Nanobody designs against a YtkA-like domain

A phenylalanine lies among methionines and isoleucines on the strands that form this site. The target is a YtkA-like domain-containing protein from Chloroflexota, and the binder is a nanobody. All structures and effects on binding here are estimates from modeling, with no experiment behind them.

Target sequence: MQVDFAFICDYADASNKINALGIGFDTIMAQKAPVKHPSFFLVIQMRATIVEAGEKNFEVHLIDDDGREIVPSLKGKINIPRPPAGTENTGRIAMRYDNIEFPNFGSYSIHIVVEGHEMVRIPLRVAQAPGPVTQ

Starting nanobody: QVQLQESGGGLVQSGGSLRLSCAASRNGARINPMGWYRQAPGNQRELVASITSDGITNYVDSVKGRFTISRDIAENTVYLQMNSLNPEDTAVYYCKGGFTQGWVTLEYWGKGTQVTVSS

Predicted complex (target, then binder):
């Protein structure tokens, strides 16, 4: 199984083809920590061959730079169908993260793991915005 | 934030009935409640009843004929009607739900509701 692409963005819908807005999402700016971000989406398109048809374990982890999970992992299953034609098939999902609290400024990452193997790593930075200018 | 909320648990005498409810929260992607699991102290979490998107139900043998799972699609809620309860049904009952898109089904769990059956 291969990943064609994966990214985070401001909004996505993958009920059919992917519609995504704000791709290039890589940094959240705030005045103080903890930082609460109202919403973002994680999008992935996967590609599989006929010999890969079947069920696989799927996990998504959002961790800080110490490897601590800041929210419970998303766990699930991938059910890869036999290709309707040819030898390959694709599948896609947009996953929403709501009201995520980032405890500290710093580096975070999102990891997509299939059958215990990391398939995707997406960095995300939470940085302090400049305060109001005072004289 | 909790995406699945169980309710309806409590203390009941042997032979009594309870009705559990599980509703999805109003956040984000729509999660569909799909089944009930239970965990007694010292035991692993076990399936009690499940209902598929097309309404096919499954039950563990120990509850067949006594428990009924049902779904209210309009309210995005599943119910577990528990009749003829006995002390062996005492456990924390957890709702399981899912969000399916393409090849992926993400699994979600509620916090659980306690059911205690006194002799």

Numbering runs sequentially along each chain and follows no antibody scheme. The starting binder engages through CDR3, whose W103, T105 and E107 form backbone hydrogen bonds with target N79, K77 and K75. Binder V104 and L106 rest on that phenylalanine, target F58. Each design mutates the incumbent, the best binder so far, and is compared with it.

Q101T, in CDR3, gives a poorer predicted binder. Threonine keeps the contact with target I93 and the hydrogen bond to the target A94 backbone, but loses target A14, probably because it is shorter. Binder F99 also leaves target I93.

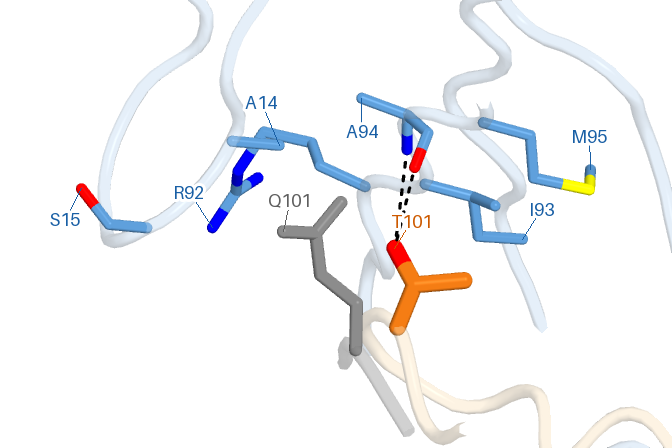
Q101T near target A14, I93 and A94, with the old side chain gray, the new one orange and target residues blue. The close-ups each come from a single predicted structure, whose polar contacts are dashed; only those that persist from model to model count as bonds in the text.

L106H/E107P/Y108K is far inferior by the score. The original residues touched target F58, L74, G76, I93 and M95, but the variant yields no reliable pose to compare. Polar replacements may suit this oily surface badly, and proline lacks the amide hydrogen used in strand pairing.

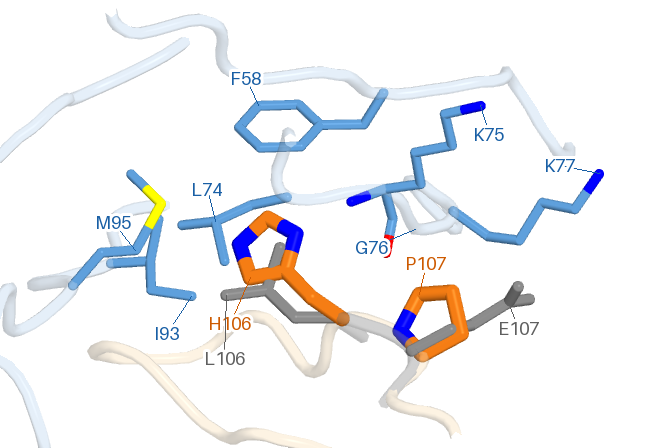
L106H and E107P near target F58, K75 and M95, with the variant laid onto the earlier pose.

G28Q/A29P/G102D is a better predicted binder and becomes the incumbent. The pose shifts, and two previously unengaged CDR1 positions join in: binder Q28 meets target P72, and binder P29 settles against target V71, L74 and Y97. Binder N27 and R30 hydrogen-bond to the backbone of target E101 and R96. In CDR3, D102 bonds to the backbone of target R92, a residue the glycine only grazed, while L106 leaves target F58 and M95. The added CDR1 patch plausibly helps, though no one mutation can be credited.

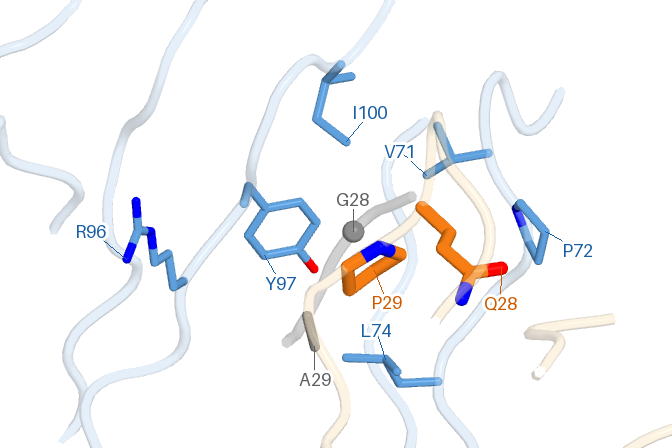
A29P and G28Q near target V71, P72, L74 and Y97, with the old binder laid onto the new pose.

With F99V/D102E/L106Y, predicted binding is far poorer. Binder E102 gains a salt bridge to target R92, but V99 loses target M95, and Y106 only skims the strand where leucine touched target L74 and G76. The lost hydrophobic packing may outweigh the new charge pair.

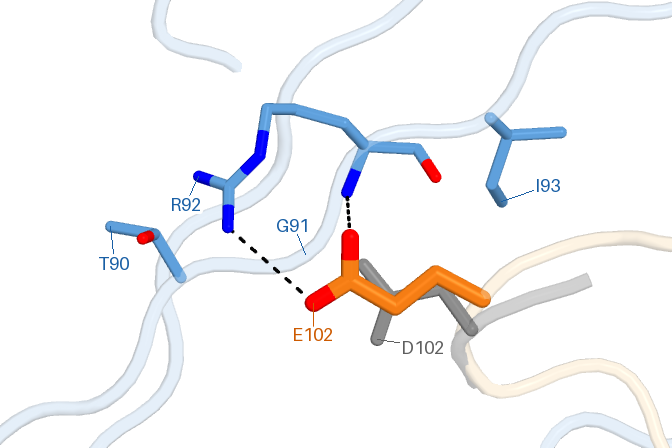
D102E beside target G91 and R92.

Q28F is inferior by the score. The ring gives up glutamine's contact with target P72 and merely brushes target D98 and I100. Binder N27 loses its hydrogen bond and P29 loses target V71, suggesting that the change unsettles CDR1.

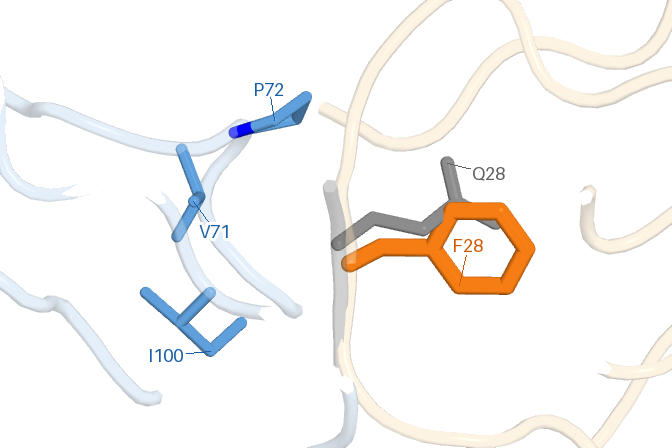
Q28F near target V71, P72 and I100.

F99L leaves the score essentially unchanged, and the incumbent stays. Phenylalanine rested against target M95, which leucine hardly reaches, so that contact seems to contribute little.

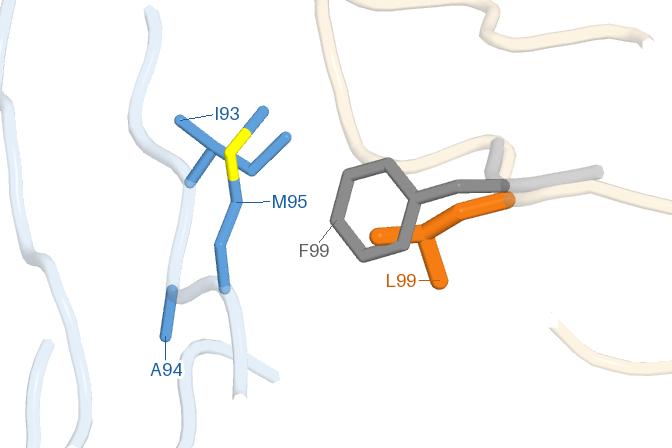
F99L near target I93 and M95.

V104I makes a poorer predicted binder. Both side chains touch target F58, I78 and I93, so the contacts do not explain the difference.

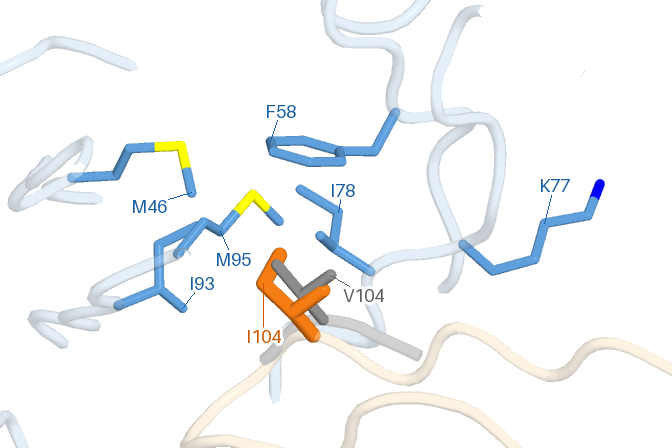
V104I among target F58, I78 and I93.

Q28G/G98S/F99W also comes out inferior by the score. Binder W99 adds target I93 to its contact with target M95, and position 98 stays off the interface. Binder G28 loses target P72, and the neighboring N27 and P29 lose the same contacts as with Q28F. That repeat suggests glutamine helps position CDR1, although this design does not isolate it.

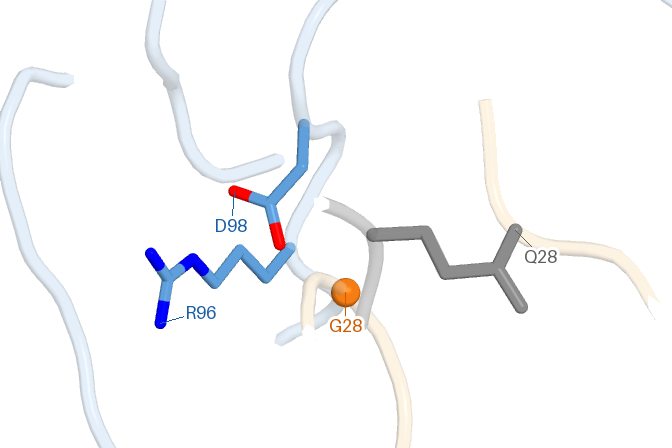
Q28G near target R96 and D98, with the old binder laid onto the new pose.

M34N/F99L/L106F is superior by the score, and all three mutations carry forward. Where leucine touched only target L74 and G76, binder F106 also reaches target F58, K75 and M95. Binder position 34 makes no lasting contact either way, and F99L alone was neutral. The ring filling a hydrophobic hollow is the likeliest explanation, but an indirect effect of M34N remains possible.

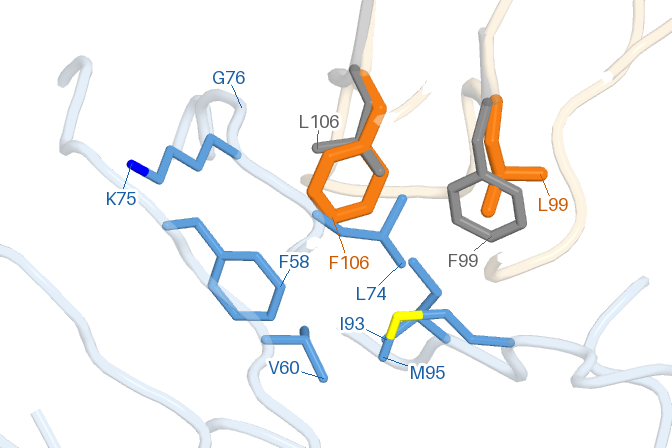
L106F and F99L near target F58, L74, I93 and M95.

F106D is a much poorer predicted binder. The pose shifts, and aspartate hydrogen-bonds to the target K77 backbone while abandoning target F58, L74 and M95. A small charged group is probably no substitute for a ring on these nonpolar side chains.

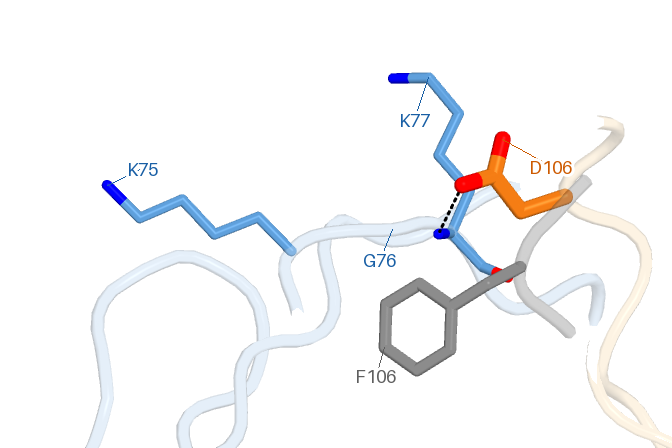
F106D near target K75, G76 and K77, with the old binder laid onto the new pose.

R30N, in CDR1, proves far inferior by the score. The backbone bond with target R96 survives, but the salt bridge to target D98 becomes an ordinary hydrogen bond. The charge pair appears valuable, even though it puts the binder's arginine near the positive target R96.

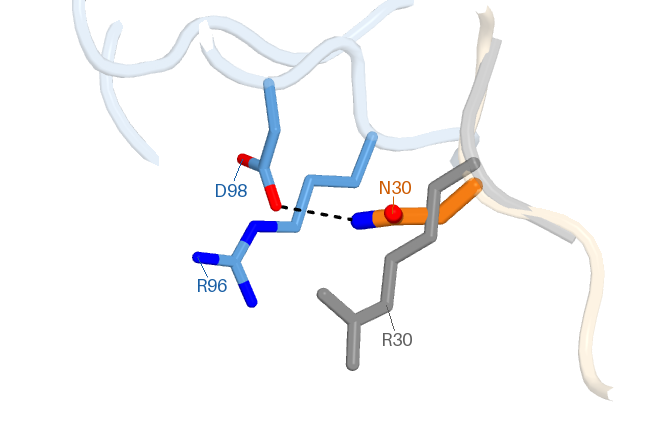
R30N beside target R96 and D98.

R30I/D102N/F106M yields a far poorer predicted binder. Binder N102 keeps aspartate's contacts, and M106 keeps most of the ring's, dropping target K75. Binder I30 touches target D98 but cannot pair with its charge. This agrees with R30N, though the other mutations may share the cost.

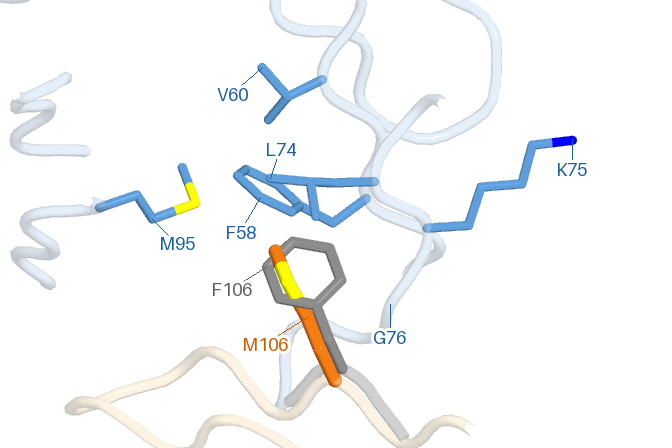
F106M near target F58, L74 and M95.

V104F is a better predicted binder and takes over as the incumbent. The ring keeps valine's contacts with target F58, I78 and I93 and adds target M46 and R92. Nearby, binder D102 gains a salt bridge to target R92, Q101 bonds to the target A14 backbone, and L99 closes on target I93. Since isoleucine fared worse than valine, the benefit probably comes from the flat ring's shape and reach, beyond simple added bulk.

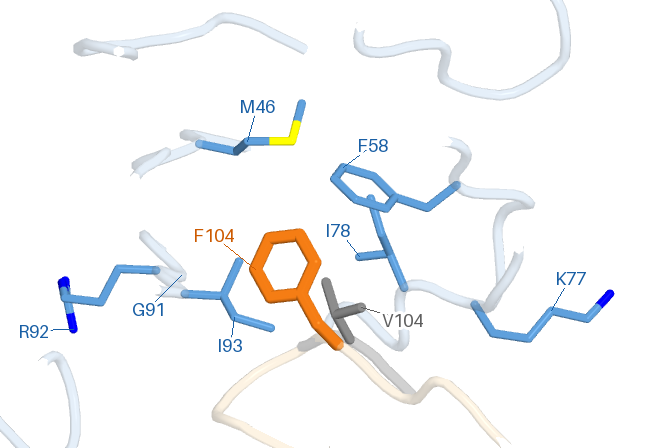
V104F among target M46, F58, I78, R92 and I93.

By the score, R30W/D102Y/T105W is far inferior. Binder W30 moves to target L74 and Y97, and Y102 to target P81 and N89, giving up the salt bridges to target D98 and R92 and both backbone contacts. Binder W105 keeps its backbone bond with target K77 and adds packing there. The new aromatic contacts apparently cannot replace the polar ones.

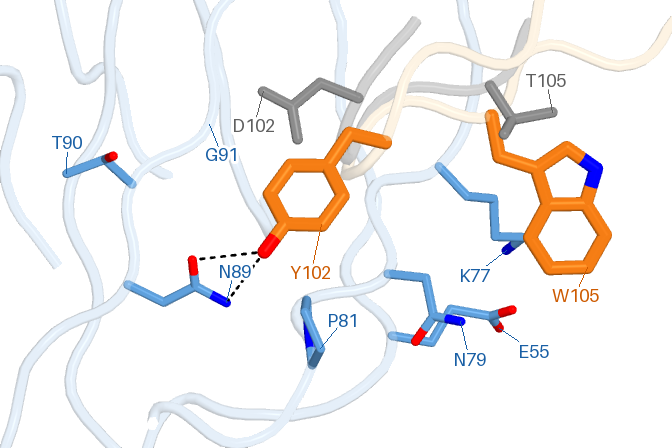
D102Y and T105W near target K77, P81 and N89.

P29R gives a much poorer predicted binder. Proline sat against target V71, L74 and Y97, whereas arginine finds no stable partner, and binder V2 and Q28 both leave target P72. This patch seems to suit a compact nonpolar residue, and proline may also stiffen the loop.

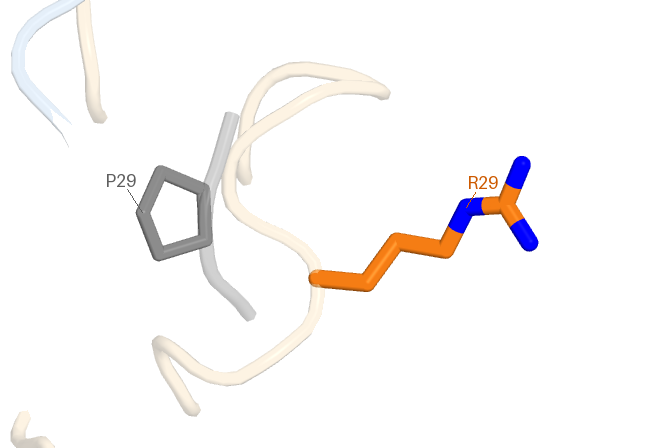
P29R, with the old binder laid onto the new pose and no target residue close enough to draw.

D102G/T105P/F106Y is far inferior to the incumbent by the score. Binder G102 loses target R92, P105 loses the backbone bond with target K77, and Y106 leaves the hydrophobic hollow to graze target N79. Proline could disrupt the strand pairing, but all three positions lose contacts, so the cause is unresolved.

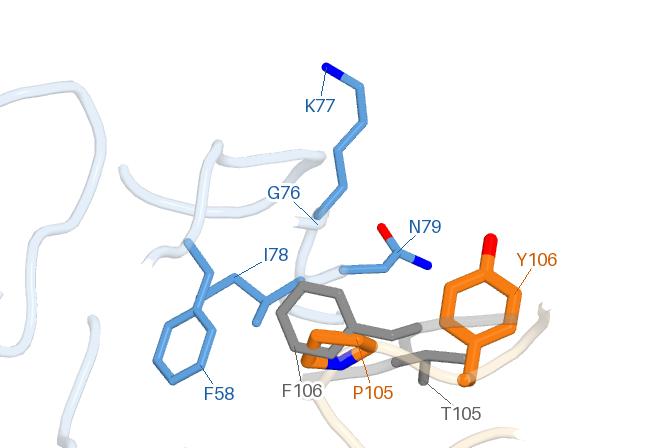
F106Y and T105P near target F58, K77 and N79, with the old binder laid onto the new pose.

N27S/F104D/F106L likewise makes a far poorer predicted binder. Binder S27 loses the bond to the target E101 backbone, and D104 trades the ring's packing for a backbone bond with target N79. Binder L106 keeps target F58 and L74 but loses target M95. The pose shifts, perhaps because aspartate is ill suited to the nonpolar pocket.

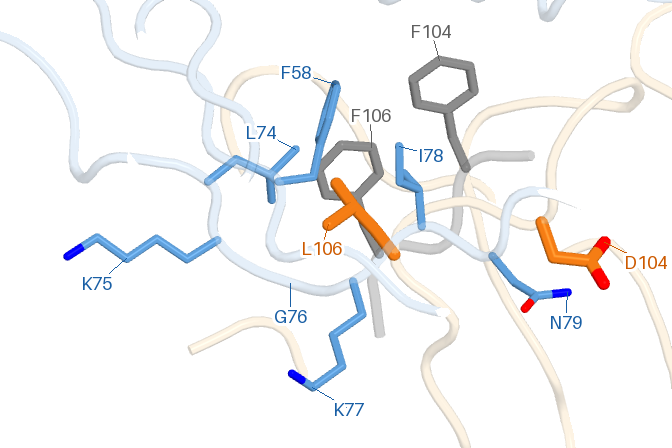
F106L and F104D near target F58, L74, I78 and N79.

The best design overall carries G28Q/A29P/M34N/F99L/G102D/V104F/L106F. It is a far better predicted binder than the start, and its interface is modeled with confidence.

Final nanobody: QVQLQESGGGLVQSGGSLRLSCAASRNQPRINPNGWYRQAPGNQRELVASITSDGITNYVDSVKGRFTISRDIAENTVYLQMNSLNPEDTAVYYCKGGLTQDWFTFEYWGKGTQVTVSS

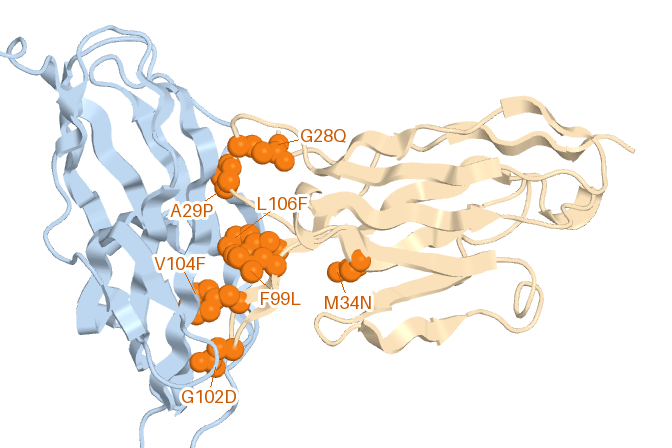
The final complex, with the target pale blue, the binder pale orange and side chains that differ from the start as orange spheres.

The predictions favor a CDR3 that pairs with the target's strand from K75 to N79 and covers the hydrophobic surface beside it. Phenylalanine suits binder 104, against target M46, F58, I78 and I93, and binder 106, against target F58, L74 and M95. Binder W103 makes extensive contacts, including target M46, I80 and P81, but is never varied. Binder 101 favors glutamine's reach toward target A14, and 99 accepts leucine or phenylalanine. Aspartate at 102 pairs with target R92, though its contribution is not isolated.

In CDR1, the predictions favor glutamine at 28 beside target P72, proline at 29 against target V71, L74 and Y97, and arginine at 30 opposite target D98. They argue against charged residues at binder 29, 104 and 106, and against removing the charge at 30. On evidence from combined mutations only, they also discourage tyrosine at 106 and proline in the pairing stretch of CDR3.